Side-chain variants of a minibinder against a ribbon-helix-helix protein

The target was a ribbon-helix-helix domain-containing protein from Acetobacteraceae.

Target sequence: MCNLLQGRDPADFAQTSRSVRLSGRSTSVRLERVFWDALGEIATAEGVSVPRLIALLHDEAEDWFGDIDNLASLLRAACILYRRRSP

Starting binder sequence: PPPPDSFFGRLGDPDFIRIFRGVLAIFDEKDRRLAEVERAAAGKEDPAITEDRTARLGREFTARAIDFAAAQ

Predicted complex (target, then binder):
Amino acid sequence: MCNLLQGRDPADFAQTSRSVRLSGRSTSVRLERVFWDALGEIATAEGVSVPRLIALLHDEAEDWFGDIDNLASLLRAACILYRRRSP
Amino acid sequence: PPPPDSFFGRLGDPDFIRIFRGVLAIFDEKDRRLAEVERAAAGKEDPAITEDRTARLGREFTARAIDFAAAQ
Repeated sequence: MCNLLQGRDPADFAQTSRSVRLSGRSTSVRLERVFWDALGEIATAEGVSVPRLIALLHDEAEDWFGDIDNLASLLRAACILYRRRSP
Repeated sequence: PPPPDSFFGRLGDPDFIRIFRGVLAIFDEKDRRLAEVERAAAGKEDPAITEDRTARLGREFTARAIDFAAAQ
């Protein structure tokens, strides 16, 4: 897979928000387009939807890191580590 | 360590928790810096200029996180 930075123009780092449902609550997630694209690629590889992937990552991270206050930072970190291990 | 069949366990790094926390901290700093840029620019700057500044910071912090993870 390509580096998250490769071939990207500055507009790909502009943030957009999407609403997701976590534990019965609507939560807004503000991420750069490069990370929304990366989440889509991971979700496809894992056989789930992007909202489902976000819920899975959130739940797993809470198990290992405790209560996560910044979901966006969690999702960005997951994308970076996934690409680090799955070039 | 994360279970081997979980998302994080499949990443397979013995230092996973430390590396993940370091990347989290980088992006937490980015979000603080972006919020400061947006507050400072409110009503004082063309929104397009502010958006360009925040996008450049986003790229800078993303590169920083990639470099940190690669160095581990």

All structures and outcomes below were predicted by computation, and none was confirmed by experiment.

The first candidate changed the starting binder from F to N at position 8, V to R at position 23 and E to D at position 38, and it ranked far lower. Originally, F8 lay against target L57, E60 and A61, V23 against target A77 and I80, and E38 formed a salt bridge with target R30. The variant could not be placed reliably, so its contacts were unknown, though polar groups on two largely hydrophobic patches were a likely cause. The starting design remained the template, the best design so far and the basis for further mutations.

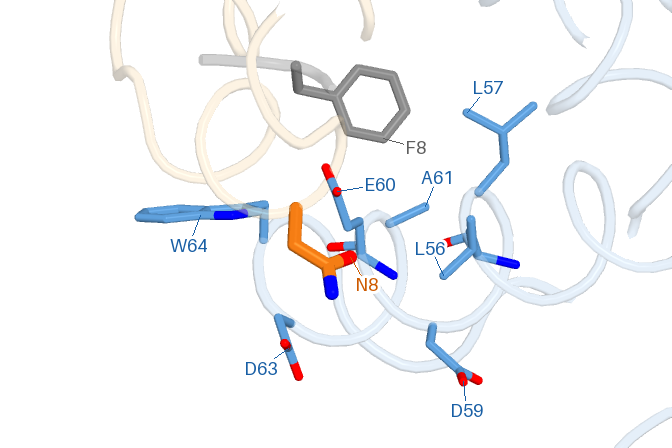
F to N at position 8, laid onto the starting pose near target L57, E60 and A61, with the old side chain gray, the new one orange and target residues blue. Here and below, any dashes link polar atoms that lie close in one sampled model; the text counts only contacts that most of the models share.

Mutating F to Q at position 16, A to L at position 63 and I to V at position 66 was predicted to be tolerated. Q16 gave up the ring's close contacts with target F65 and L81, while L63 reached target L5 as V66 withdrew from it. Gains and losses may have balanced, and the template was kept.

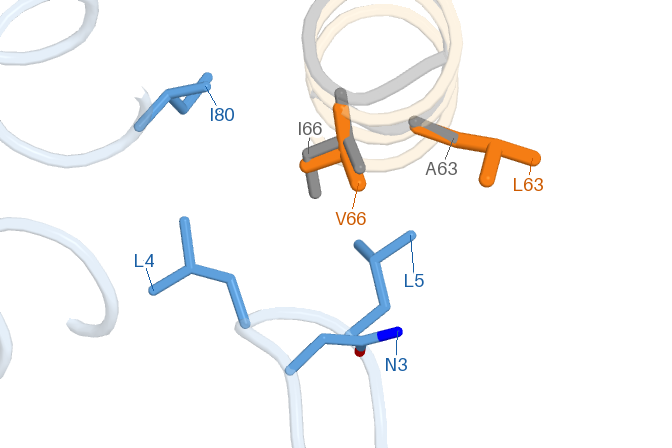
I to V at position 66 and A to L at position 63, with target L5 and I80.

With L to P at position 24 and G to A at position 58, the next candidate was a better predicted binder and became the template. P24 kept contact with target S73 but lost L74 and A77, whereas A58 settled against target E32, which glycine had only grazed. Alanine generally suits a helix better than glycine or proline, making A58 the likelier contributor, but neither mutation was tried alone.

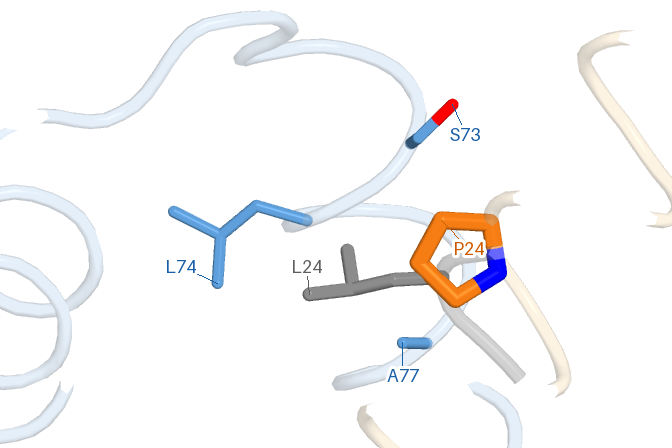
L to P at position 24, with target S73, L74 and A77.

Predicted affinity was higher after mutation of I to E at position 17, which was carried forward. In the binder's second helix, I17 had rested on target W64, and E17 lay against target F65 instead. No salt bridge appeared, and the contacts did not clearly explain the gain.

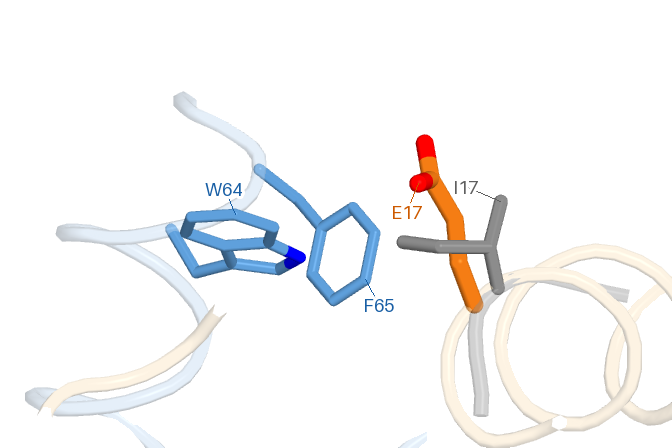
I to E at position 17, with target W64 and F65.

Changing D to I at position 13 was predicted to be damaging. This loop aspartate had formed a salt bridge with target R84. Isoleucine touched target L81 and R84, but in this template those contacts apparently did not repay the lost charge pair.

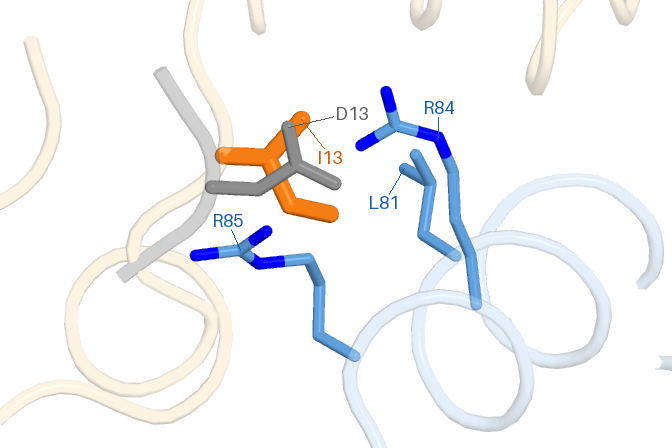
D to I at position 13, with target L81, R84 and R85.

A candidate with A to S at position 58 and A to L at position 69 ranked lower. S58 added a hydrogen bond to target E32, and L69 reached target I80 and L81. However, binder F16 lost target L81 and binder I19 lost target R84, so the larger leucine may have displaced existing contacts.

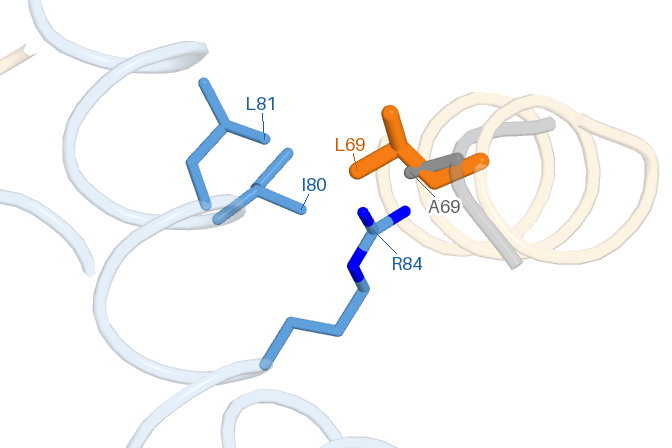
A to L at position 69, with target I80, L81 and R84.

Combining D to I at position 13, R to F at position 21 and A to K at position 63 gave a poorer predicted binder. F21 and K63 kept their predecessors' partners, target F65 and L5 respectively. The salt bridge to target R84 was again missing, which may have been enough to explain the decline.

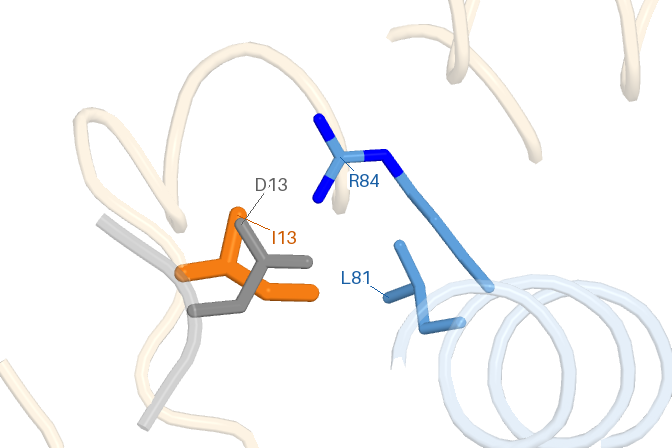
D to I at position 13, with target L81 and R84.

After mutation of F to W at position 8, D to R at position 52 and R to F at position 59, predicted affinity was far lower. W8 added contacts with target A61 and L74, F59 added target D9 and P10, and R52 found no stable partner. Meanwhile, binder F7 lost target Y82 and binder F20 lost target L81. The bulky indole may have disturbed these other rings, although its effect was not isolated.

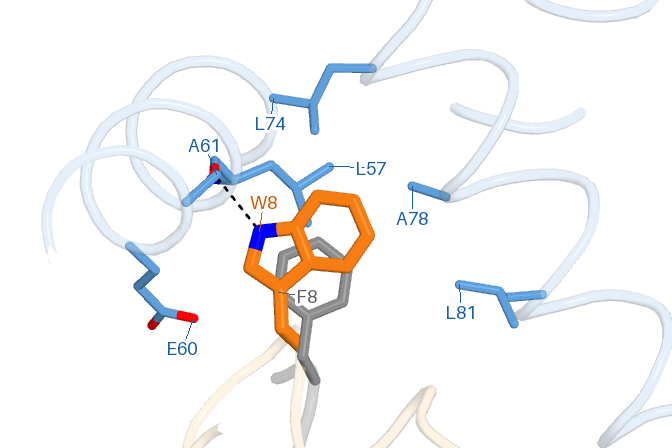
F to W at position 8, with target L57, E60, A61 and L74.

Mutation of L to T at position 34 was predicted to be advantageous and entered the template. Both side chains only brushed target Q15, so the local contacts offered no explanation. The benefit may have been indirect, since binder F27 and D28, earlier in the same helix, gained contacts with target S73.

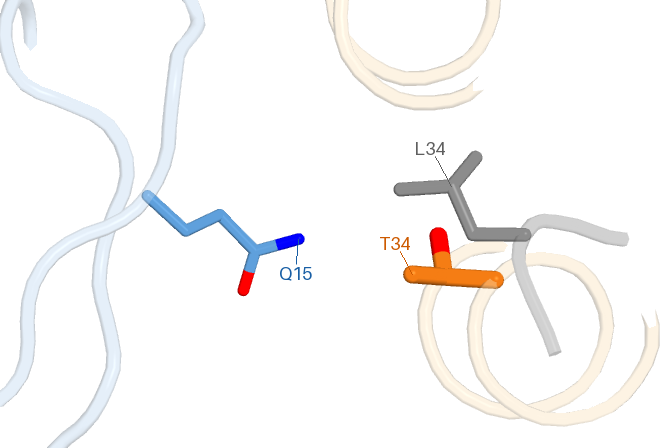
L to T at position 34, with target Q15.

The candidate with A to L at position 55 ranked lower. In the third helix, alanine had fitted against target F13, whereas leucine met target P10 and A14 instead. The recently gained contacts with target S73 also disappeared, suggesting that extra bulk here shifted the binder.

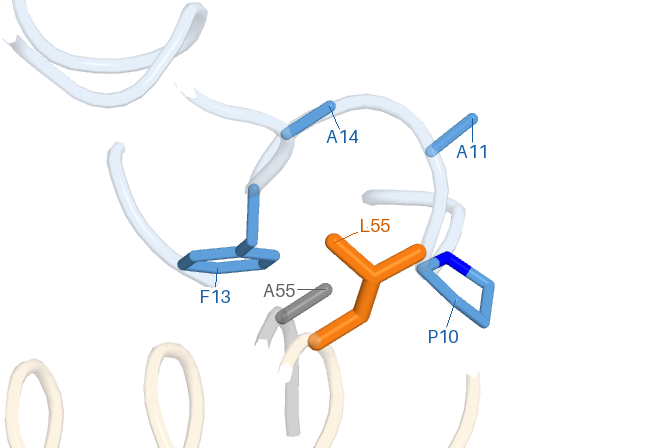
A to L at position 55, with target P10, F13 and A14.

Mutating F to L at position 16, V to L at position 23 and P to L at position 24 produced a better predicted binder, which became the template. L16 let go of target W64 but held F65 and L81. L23 extended beyond target A77 to I80 and L81, and the restored L24 exchanged target A77 for I68 and L74. Fuller coverage of this hydrophobic surface and removal of a helical proline could both have helped.

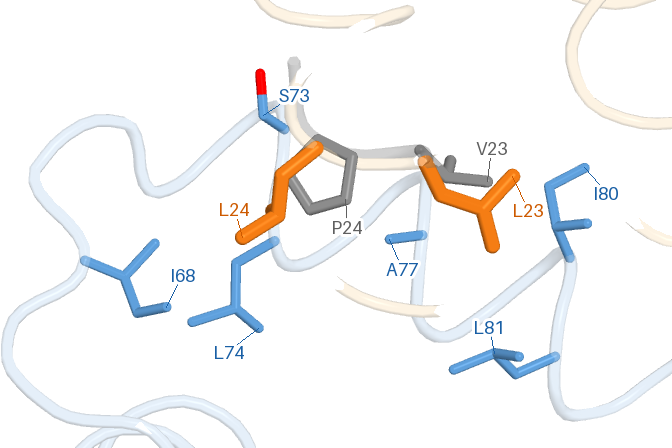
P to L at position 24 and V to L at position 23, with target I68, L74, I80 and L81.

Predicted affinity was about the same with L to I at position 24 and I to W at position 66, and neither was retained. I24 had the same partners as leucine. W66 left target L5 and spread over I80, R83 and R84, so this site seemed to accept a large ring without rewarding it.

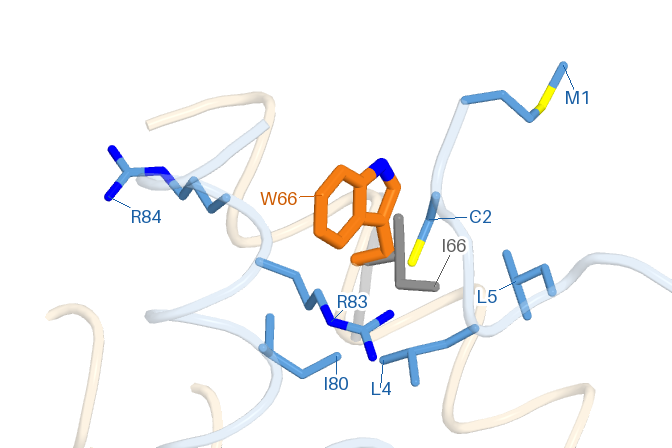
I to W at position 66, with target C2, L5, I80 and R84.

Changing R to V at position 10 lowered predicted affinity. From the first helix, arginine had formed a salt bridge with target E46. The short, uncharged valine touched target R85 instead, probably a poor substitute for that pairing.

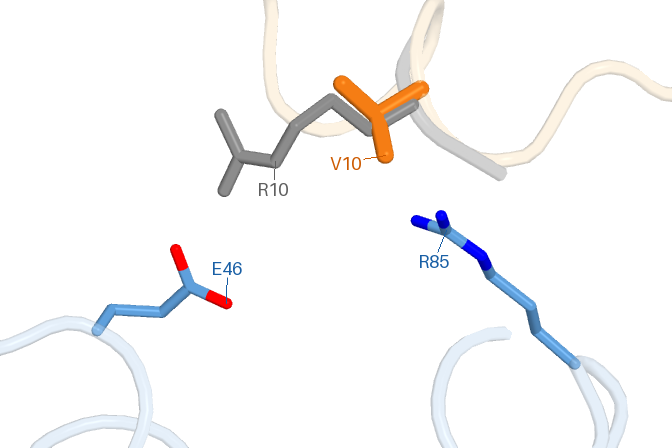
R to V at position 10, with target E46 and R85.

Together, F to L at position 8, R to T at position 21 and D to E at position 28 were predicted to be severely damaging. Both L8 and T21 lost contact with target F65, whose backbone had accepted a hydrogen bond from R21. E28 lost the hydrogen bonds to target N70 and S73 while staying near the negatively charged target D69. Any of these losses could have contributed.

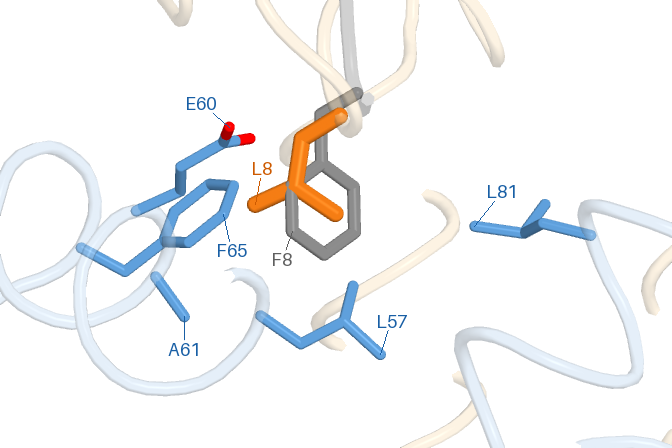
F to L at position 8, with target L57, A61 and F65.

A candidate carrying F to N at position 7 and L to I at position 24 was a poorer predicted binder. F7 had nestled among target L57, A78 and Y82, whereas N7 made only a backbone hydrogen bond to target R85. I24 lost target I68, but because isoleucine had been tolerated there in another combination, the missing ring was the likelier cause.

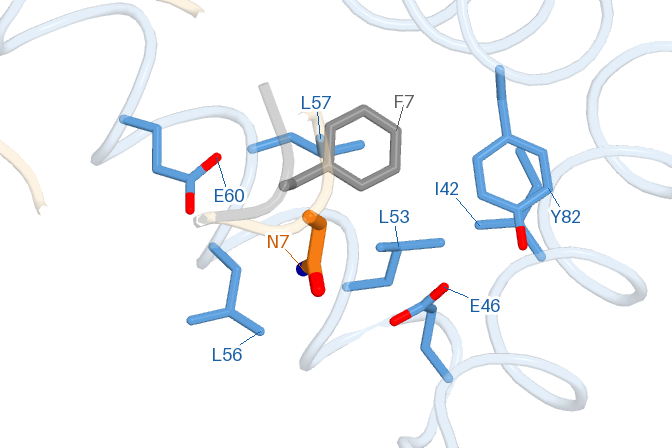
F to N at position 7, with target L57, E60 and Y82.

The ranking barely moved with D to I at position 13, K to L at position 30 and A to G at position 58, so the template stood. Salt bridges to target R84 and E32 were lost, and G58 scarcely reached target F13 and E32. In possible compensation, I13 lay against target L81, R84 and R85, and L30 met target R76 without lysine's repelling charge.

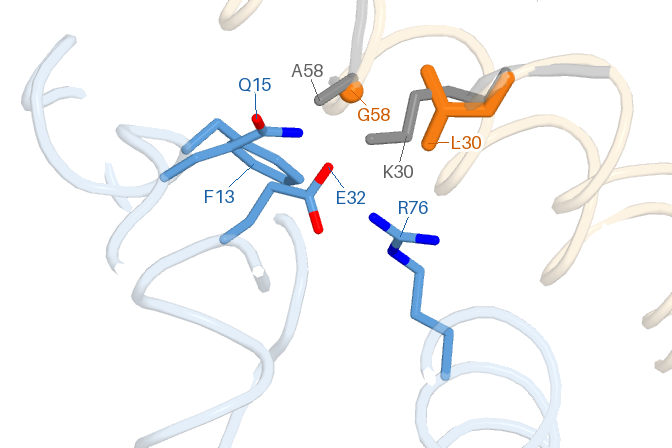
K to L at position 30 and A to G at position 58, with target F13, E32 and R76.

Mutations of P to N at position 1 and A to S at position 55 were predicted to be tolerated but were not adopted. The terminal residue only skimmed target W64 in either form. Unlike leucine, the small S55 preserved contact with target F13, though its new hydrogen bond to the backbone of target A14 brought no evident advantage.

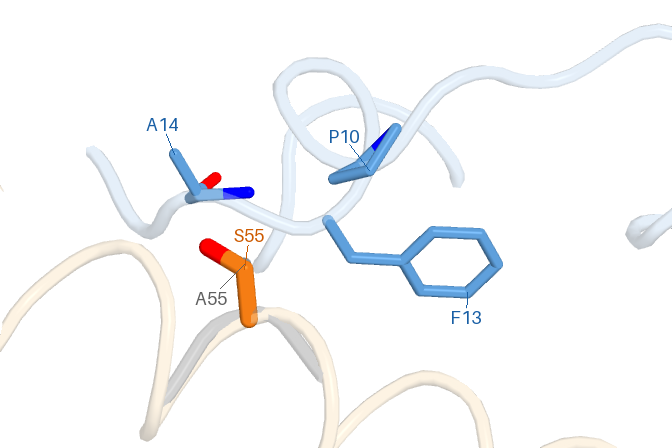
A to S at position 55, with target P10, F13 and A14.

With D to I at position 13, E to H at position 17 and R to L at position 21, the candidate ranked about level with the template, which was kept. H17 stayed against target F65, while L21 lost it. I13 again touched target L81, R84 and R85, perhaps offsetting the lost salt bridge better than in the earlier template, although the accompanying mutations left this uncertain.

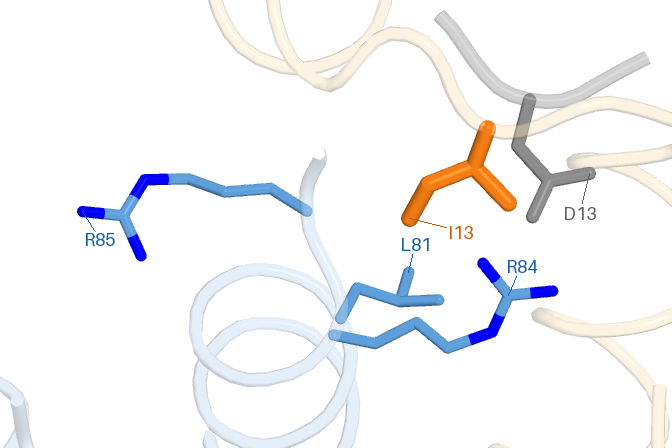
D to I at position 13, with target L81, R84 and R85.

Changing Q to Y at position 72 left predicted affinity essentially unchanged, and glutamine was retained. At the end of the chain, both residues made only glancing contact with target R84, so the ring probably had little to engage.

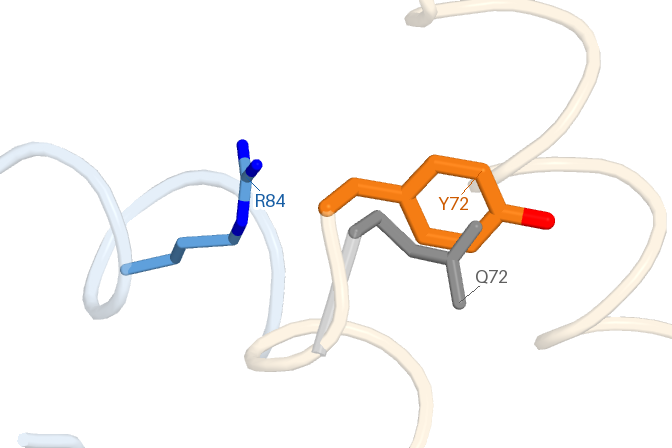
Q to Y at position 72, with target R84.

The best design overall came from the eleventh candidate and was a far better predicted binder than the start, with a confidently modelled interface. It carried F to L at position 16, I to E at position 17, V to L at position 23, L to T at position 34 and G to A at position 58.

Final binder sequence: PPPPDSFFGRLGDPDLERIFRGLLAIFDEKDRRTAEVERAAAGKEDPAITEDRTARLAREFTARAIDFAAAQ

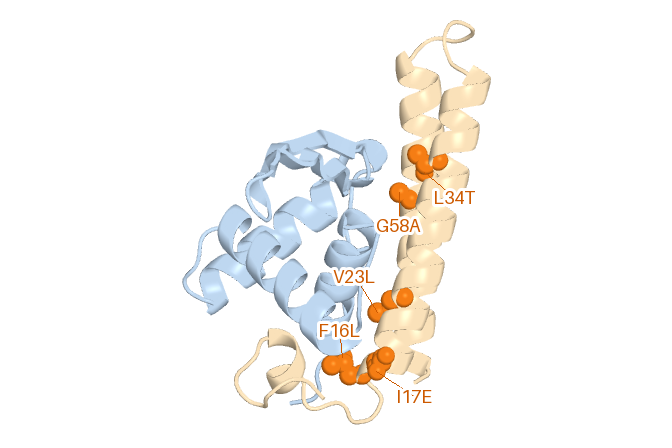
The final complex, with the target pale blue, the binder pale orange and side chains that differ from the start as orange spheres.

The predictions favored a binder that covered the target's hydrophobic surface around L57, F65, A77, I80 and L81. Phenylalanines at binder positions 7, 8, 20 and 27 and leucines at 11, 16, 23 and 24 formed this core. Around it, binder R10, D13, D31 and E38 paired with target E46, R84, R76 and R30 respectively, and binder D28 hydrogen-bonded to target N70 and S73. Of these polar residues, only R10 and D13 were tested alone, and D13 proved replaceable in later combinations. The predictions also preferred glutamate at binder position 17, threonine at 34 and a small residue at 55, facing target F13.

They argued against removing the charge at binder position 10, adding bulk at 55 or, less certainly, losing the ring at 7. Every candidate that replaced binder F8 ranked far lower, although each carried other mutations too. Larger side chains that gained contacts while their neighbors lost them often brought no predicted benefit.